Designing a minibinder for acyl carrier protein from Bacillota

Target sequence: MEIKEKLLTLFKEILGMDDISETSNIFDMGGSSLTIYKISEQAKERYGLKVNPIDIMTYPTLEKLCLFLEEGTKQKSDDDNITARKNLRNRRRREGV

Starting binder sequence: SQRQQRRAVIRLLRMIIRDLRREAREHPGPELDEIIEQAERLVGMIREYIREQGLPGPRFLRRAARLIRRFFRLVREVRRENRRRQ

Folding the sequences together gives this model.
């Protein structure tokens, strides 16, 4: 499940609305400060998404917030890439050079 | 960006104050008034810091985030207690 789909599910459930688009601004949909806190808490609990309330306020649409979180995922992929390079180096040593 | 995050802190605090003021109108009390006063003071300090020294540094933003979490916790506790009284 993509990050966008996860966040859309949270937005719909917590805001109590089915007609939320990825460009809908959370402030325009009547979100309260408690709504933002709940989204942050549930994103971590349900999906392991590291989204604090300041992030939601900074990127107040699904589209913008998703782009922000995808940037964090790329950092995790870079860490995986470093691990893959280490494993490749070990394999070359075993094969006889 | 850091600039967007700094502005978001001010917006979030203003939302919290608005929500607390609405709660205080329904359930007046000195505890909630104290929290509102502290939140307004923090907003003022952040605005003044931005105006005089530019946008707050990362250290200041981390402190603001901790205070915001504390305010959310207190709001939840006050709303929970008010529901029990009714």
């Amino acid at each position: 499940m993509e990050i966008k789909e996860k966040l859309l599910t949270l937005f719909k459930e917590i805001l109590g609305m089915d007609d939320i688009s990825e460009t809908s601004n959370i402030f325009d949909m009547g979100g309260s400060s408690l709504t933002i806190y709940k989204i942050s808490e549930q994103a971590k609990e349900r999906y392991g998404l590291k989204v604090n309330p300041i992030d939601i306020m900074t990127y107040p649409t699904l589209e913008k917030l998703c782009l922000f979180l995808e940037e964090g995922t790329k950092q995790k992929s870079d860490d995986d890439n470093i691990t893959a390079r280490k494993n490749l180096r070990n394999r070359r040593r075993r094969e006889g050079v | 960006s850091q600039r967007q995050q700094r502005r978001a802190v001010i917006r979030l605090l203003r939302m919290i104050i608005r929500d607390l003021r609405r709660e205080a109108r329904e359930h007046p009390g000195p505890e909630l008034d104290e929290i509102i006063e502290q939140a307004e003071r923090l907003v003022g300090m952040i605005r003044e810091y931005i105006r005089e020294q530019g946008l707050p540094g990362p250290r200041f933003l981390r402190r603001a985030a901790r205070l915001i979490r504390r305010f959310f916790r207190l709001v939840r506790e006050v709303r929970r207690e008010n529901r029990r009284r009714q």

All structures and outcomes here are computed predictions about the interface, not measurements.

1. Q: The binder's Y49, on helix 2, has no steady contact with the target. Does Y49F change its hold? A: Yes, the predicted hold improves, and this becomes the working design. F49 makes no steady contact either, but binder F71 replaces F72 against target S33, and binder V75 gains target Y37. Removing the hydroxyl may help indirectly, by adjusting how the helices sit.

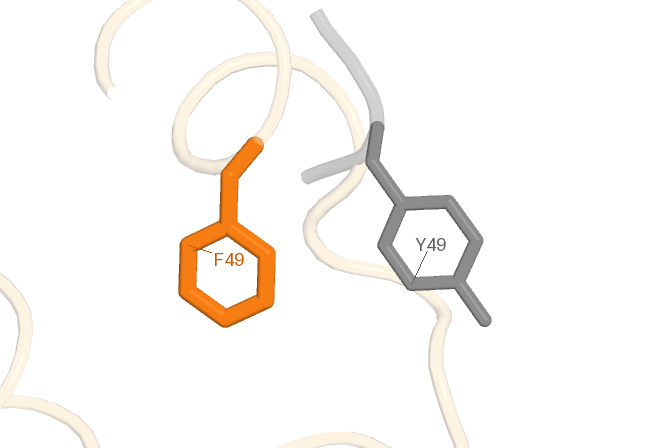
Y49F, with the old side chain in gray overlaid on the new pose and the new one in orange; target residues, blue in these close-ups, are too distant to appear. In every panel, a dashed line is a polar contact in that particular model; the discussion ignores those that don't recur across predictions.

2. Q: On binder helix 3, F72 packs against target Y37 and P53, while R79 touches Y37, lies near the like-charged K38 and forms a salt bridge with E41. Does F72H+R79Y strengthen binding? A: No, predicted binding weakens sharply. No reliable pose emerges. A more polar ring at 72 or the lost salt bridge could be responsible.

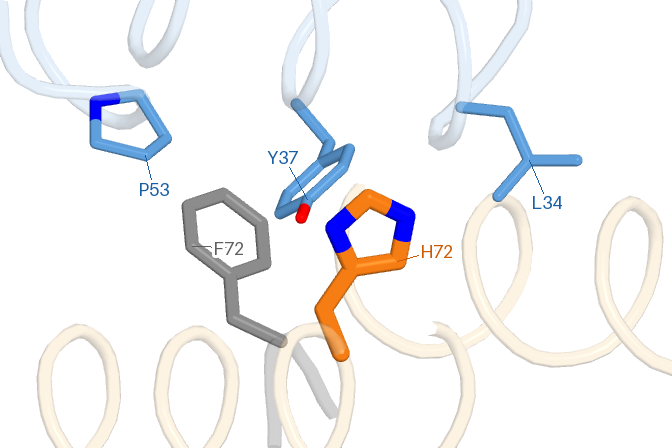
F72H, overlaid on the earlier pose, with target L34, Y37 and P53.

3. Q: A8, on binder helix 1, rests against target M57 and T58. Would A8Q hurt? A: Yes, it is predicted to hurt badly. The binder finds no convincing placement, perhaps because this arrangement leaves little room for a longer side chain.

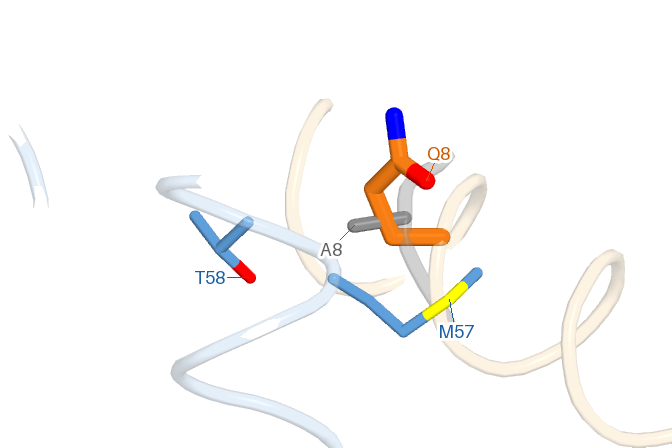
A8Q with target M57 and T58.

4. Q: Which way does binding move with A8M, at that same contact with target M57 and T58? A: Steeply downward in the prediction, again without a dependable pose. Polar glutamine and nonpolar methionine both fail, which suggests size is the problem in this working design.

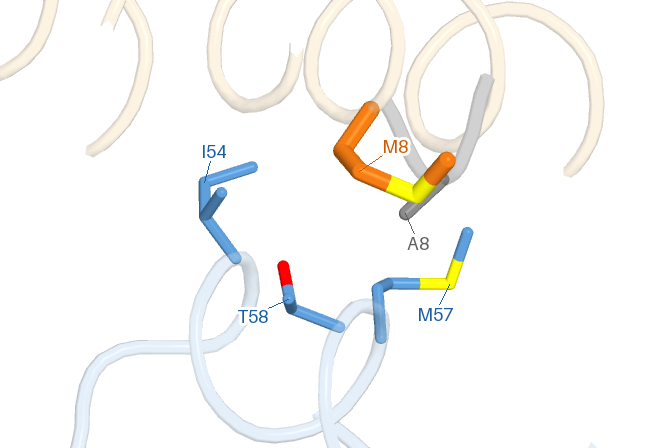
A8M with target I54, M57 and T58.

5. Q: Binder V9 touches target I54, and binder V75 touches target L34 and Y37. Does V9F+V75L alter the hold? A: Yes, the modelled hold loosens, and the pose is uncertain. Both swaps add bulk at existing contacts, so either might crowd the interface.

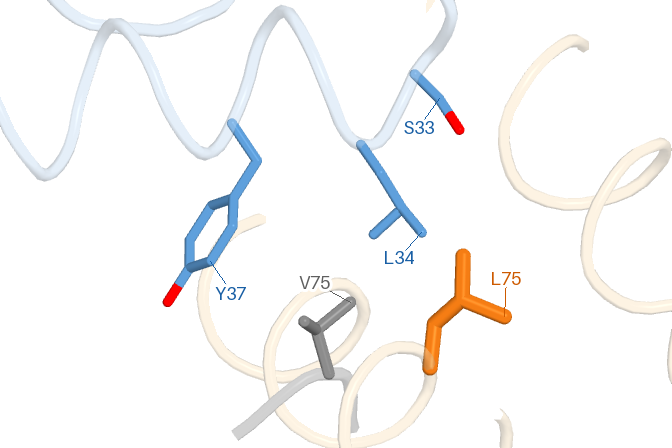
V75L with target S33, L34 and Y37.

6. Q: Binder Q5 grazes target I54 and T58, and binder F71 lies against target S33. Does Q5E+F71K give stronger binding? A: No, computed binding is far weaker, with no trustworthy pose. Both swaps put charge beside uncharged target residues, a possible cost, though their effects cannot be separated.

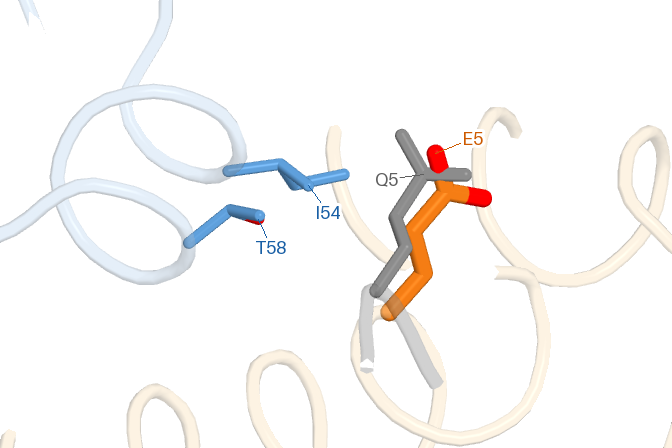
Q5E, overlaid on the earlier pose, with target I54 and T58.

7. Q: P28, in a binder loop, has no steady target contact, while F72 packs against target Y37 and P53. Would P28S+F72I hurt? A: No, it is predicted to help greatly, and this becomes the working design. Neither new residue steadily touches the target, but the pose shifts. Binder I68, F71 and V75 on helix 3 lose their contacts. On helix 2, binder Q38 and R41 gain target Y37, and L42 gains target S33. Helix 2 seems to suit this surface better, though neither swap can be credited alone.

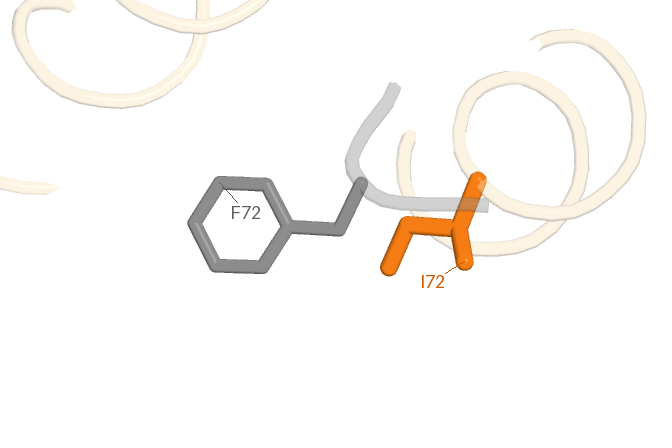
F72I, with the old binder overlaid on the new pose and no target residue near enough to draw.

8. Q: Binder A39, on helix 2, only brushes target L34. Where does binding go with A39L? A: Nowhere much; the prediction stays about flat, and the swap is not kept. L39 does pack against target L34, but this added nonpolar contact is apparently not enough by itself.

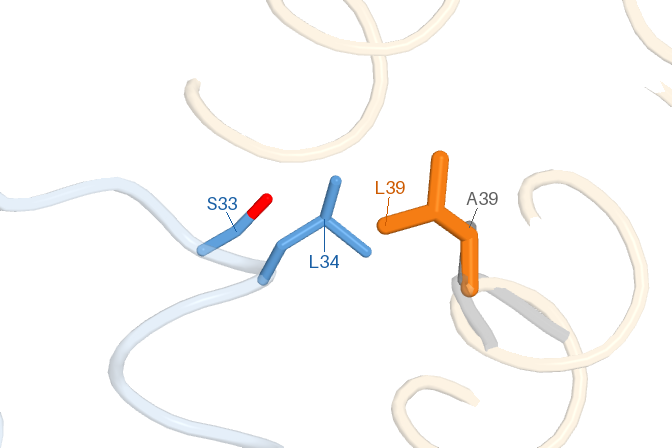
A39L with target S33 and L34.

9. Q: Binder I46, also on helix 2, contacts target I54. Does the I46Y variant hold on any differently? A: Yes, it is predicted to lose much of its hold. Y46 still meets I54, and binder S1 and I16 gain backbone hydrogen bonds with the target. However, binder L12 trades target S33 and P53 for I54, and binder M45 loses target Y37. The large ring probably disturbs the surrounding packing.

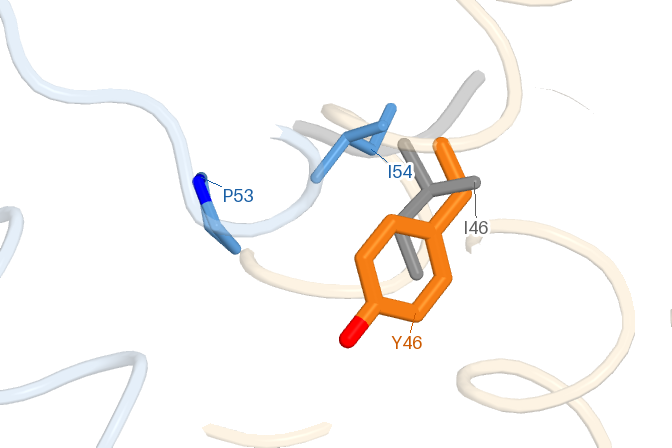
I46Y with target P53 and I54.

10. Q: Binder Q38 leans on target Y37, and binder L42 on target S33, Y37 and P53. Does Q38T+L42F strengthen binding? A: No, modelled binding drops a long way. Neither new residue keeps a steady contact, binder L12 loses target S33, and binder R41 loses target Y37. Threonine may be too short, or phenylalanine too bulky, to keep helix 2 seated.

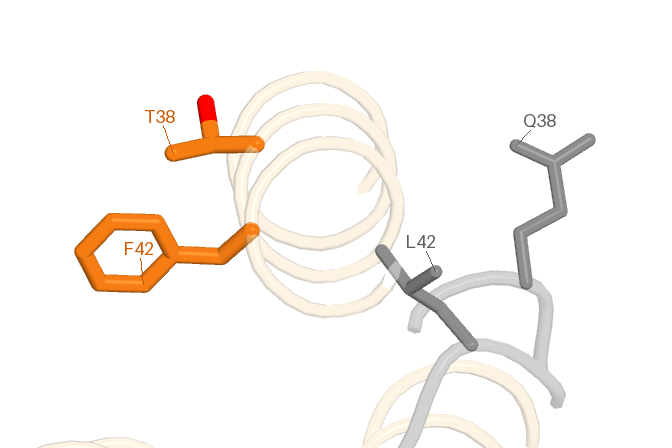
Q38T+L42F, with the old binder overlaid on the new pose and no target residue near enough to draw.

11. Q: Binder A8 touches target M57 and T58, and binder A39 brushes target L34. Would A8Q+A39L hurt? A: No, it is expected to help, and both swaps enter the working design. Q8 packs against target M57 and L39 against L34. Binder I35 also reaches L34 and binder R41 hydrogen-bonds to target Y37, while binder L12 loses target P53. Since A39L alone changes little, Q8 appears to matter, alone or together with L39. The pose has shifted since variant 3, which may give glutamine the room it lacked.

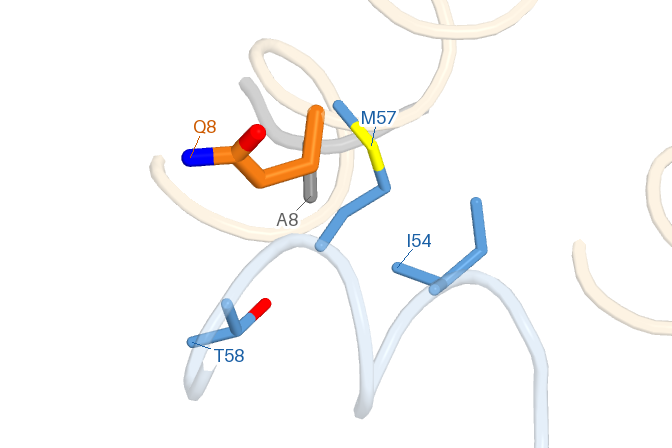
A8Q with target I54, M57 and T58.

12. Q: Binder L12 sits against target S33 and M57, and binder F49 now lies against target N52 and I54. Which way does L12K+F49I move binding? A: Far downward, by prediction, with no credible pose. Burying a lysine's charge or removing the ring at 49 could each explain it.

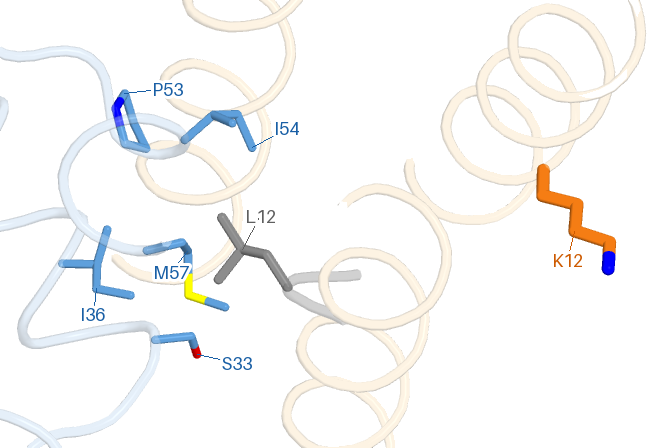
L12K, overlaid on the earlier pose, with target S33, I36, P53, I54 and M57.

13. Q: Binder L39 packs against target L34. Does L39M change the hold? A: Not really; the computed hold is about the same, and L39 stays. M39 only skims target S33, while binder Q8 picks up target T58. The contact between position 39 and L34 seems dispensable.

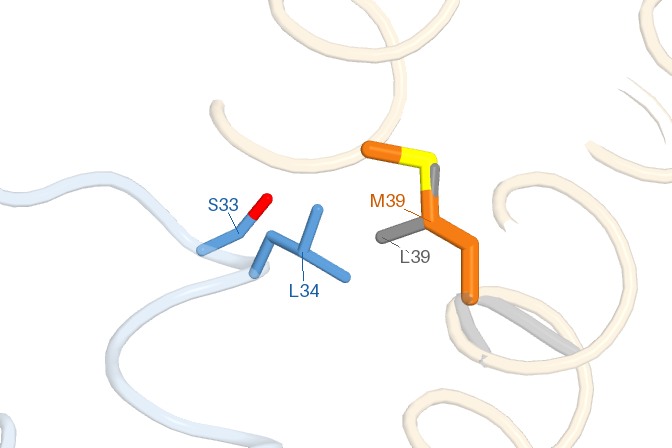
L39M with target S33 and L34.

14. Q: Does F49M, replacing the binder ring that meets target N52 and I54, bring stronger binding? A: No, predicted binding is much weaker. M49 has no steady contact, the pose shifts, and binder L12 loses target S33. This lone swap suggests that a flexible nonpolar chain cannot replace the flat, rigid ring.

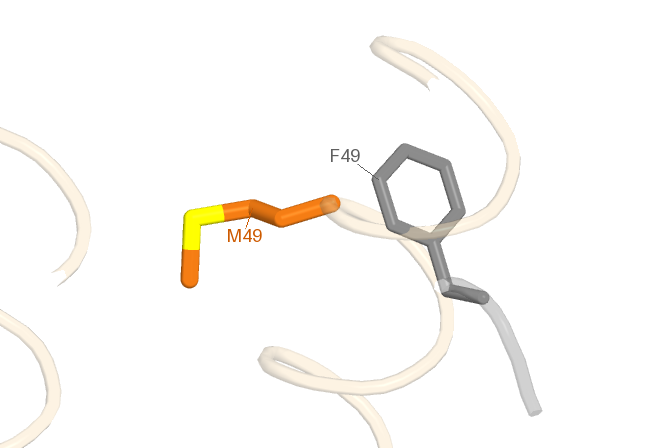
F49M, with the old binder overlaid on the new pose and no target residue near enough to draw.

15. Q: Binder M15 touches target F27, S33 and M57, and binder F49 touches target N52 and I54. Would M15Q+F49I hurt? A: Yes, severely in the model, which settles on no clear pose. Glutamine is probably a poor partner for F27 and M57, but losing F49 might suffice.

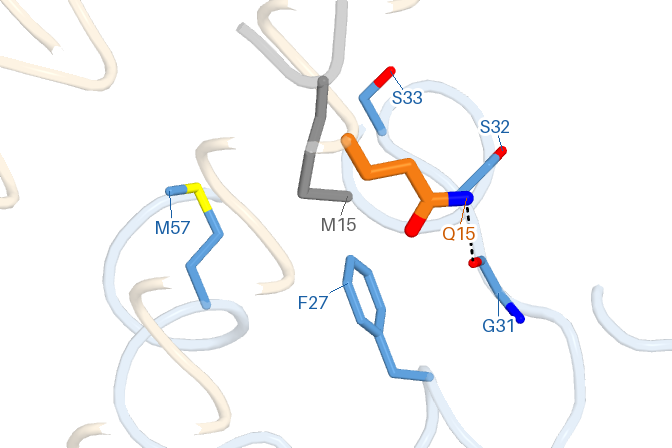
M15Q with target F27, G31, S32, S33 and M57.

16. Q: Binder D19 hydrogen-bonds to target S33 and its backbone, while binder F49 rests on target N52 and I54. Where does D19Q+F49W take binding? A: Sharply downward in the prediction, with no reliable placement. Glutamine may not reproduce aspartate's hydrogen bonds, or tryptophan may be too large.

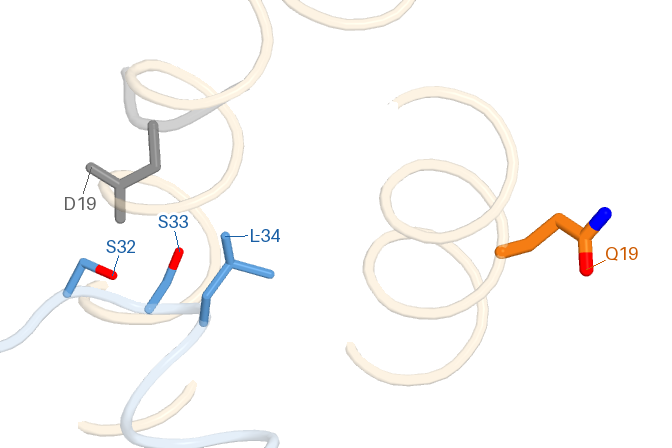
D19Q, overlaid on the earlier pose, with target S32, S33 and L34.

17. Q: Binder Q4 touches target T58, and binder M15 spans target F27, S33 and M57. Does Q4D+M15S affect the hold? A: Yes, the predicted hold falls greatly, and the pose is in doubt. Serine would likely leave a gap where methionine sits, although the new charge at 4 may also contribute.

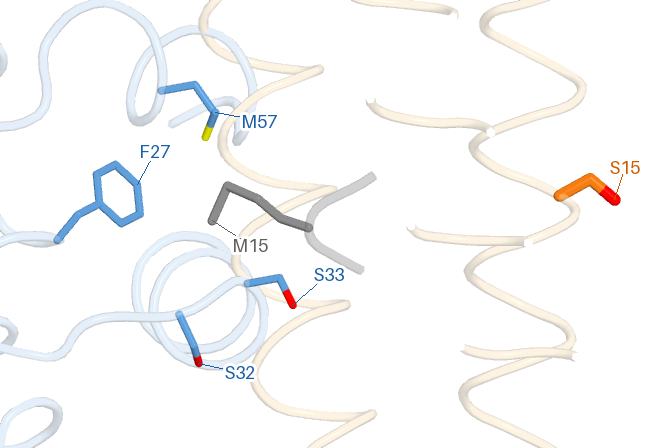
M15S, overlaid on the earlier pose, with target F27, S32, S33 and M57.

18. Q: Binder L12 contacts target S33 and M57, and binder L39 contacts target L34. Does L12Y+L39Y strengthen binding? A: No, it is predicted to weaken it. Both tyrosines hydrogen-bond to target S33, Y39 keeps L34, and Y12 spreads onto target I36, P53 and I54. Binder Q8 gains target T58, but binder E23 and I35 lose L34, and binder Q38 trades target Y37 for L34. The rings may gain their contacts at their neighbors' expense.

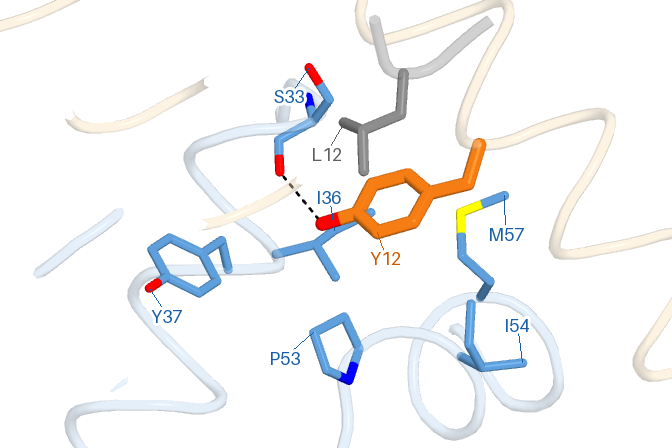
L12Y with target S33, I36, Y37, P53, I54 and M57.

The best design overall is variant 11, carrying A8Q+P28S+A39L+Y49F+F72I. It has a confidently modelled interface and is predicted to bind far better than the start.

Final sequence: SQRQQRRQVIRLLRMIIRDLRREAREHSGPELDEIIEQLERLVGMIREFIREQGLPGPRFLRRAARLIRRFIRLVREVRRENRRRQ

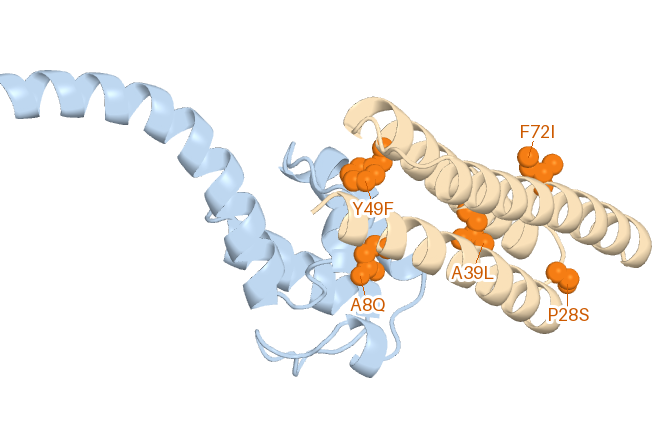
The final complex, with the target pale blue, the binder pale orange and side chains that differ from the start as orange spheres.

The predictions favor a binder that covers this target's largely nonpolar patch with helices 1 and 2. On helix 1, medium-sized nonpolar L12 and M15 cover target S33 and M57, with M15 also reaching F27, and D19 supplies hydrogen bonds to S33. Binder V9 meets target I54, and Q8 suits target M57 in the final pose, though not in the earlier one.

On helix 2, nonpolar L42 and M45 cover target Y37 and P53, while the longer polar Q38 and R41 flank Y37. Binder I35 and L39 meet target L34, with methionine about as acceptable at 39. The clearest preferences, each isolated by a single swap, are phenylalanine over methionine at 49, beside target N52 and I54, and isoleucine over tyrosine at 46.

The predictions discourage extra bulk at 46 and, less certainly because those swaps come in pairs, large rings at 9, 12 or 42, charge at 12, polar residues at 15 and replacing D19. They favor side chains that fit the current pose over ones that merely add contacts.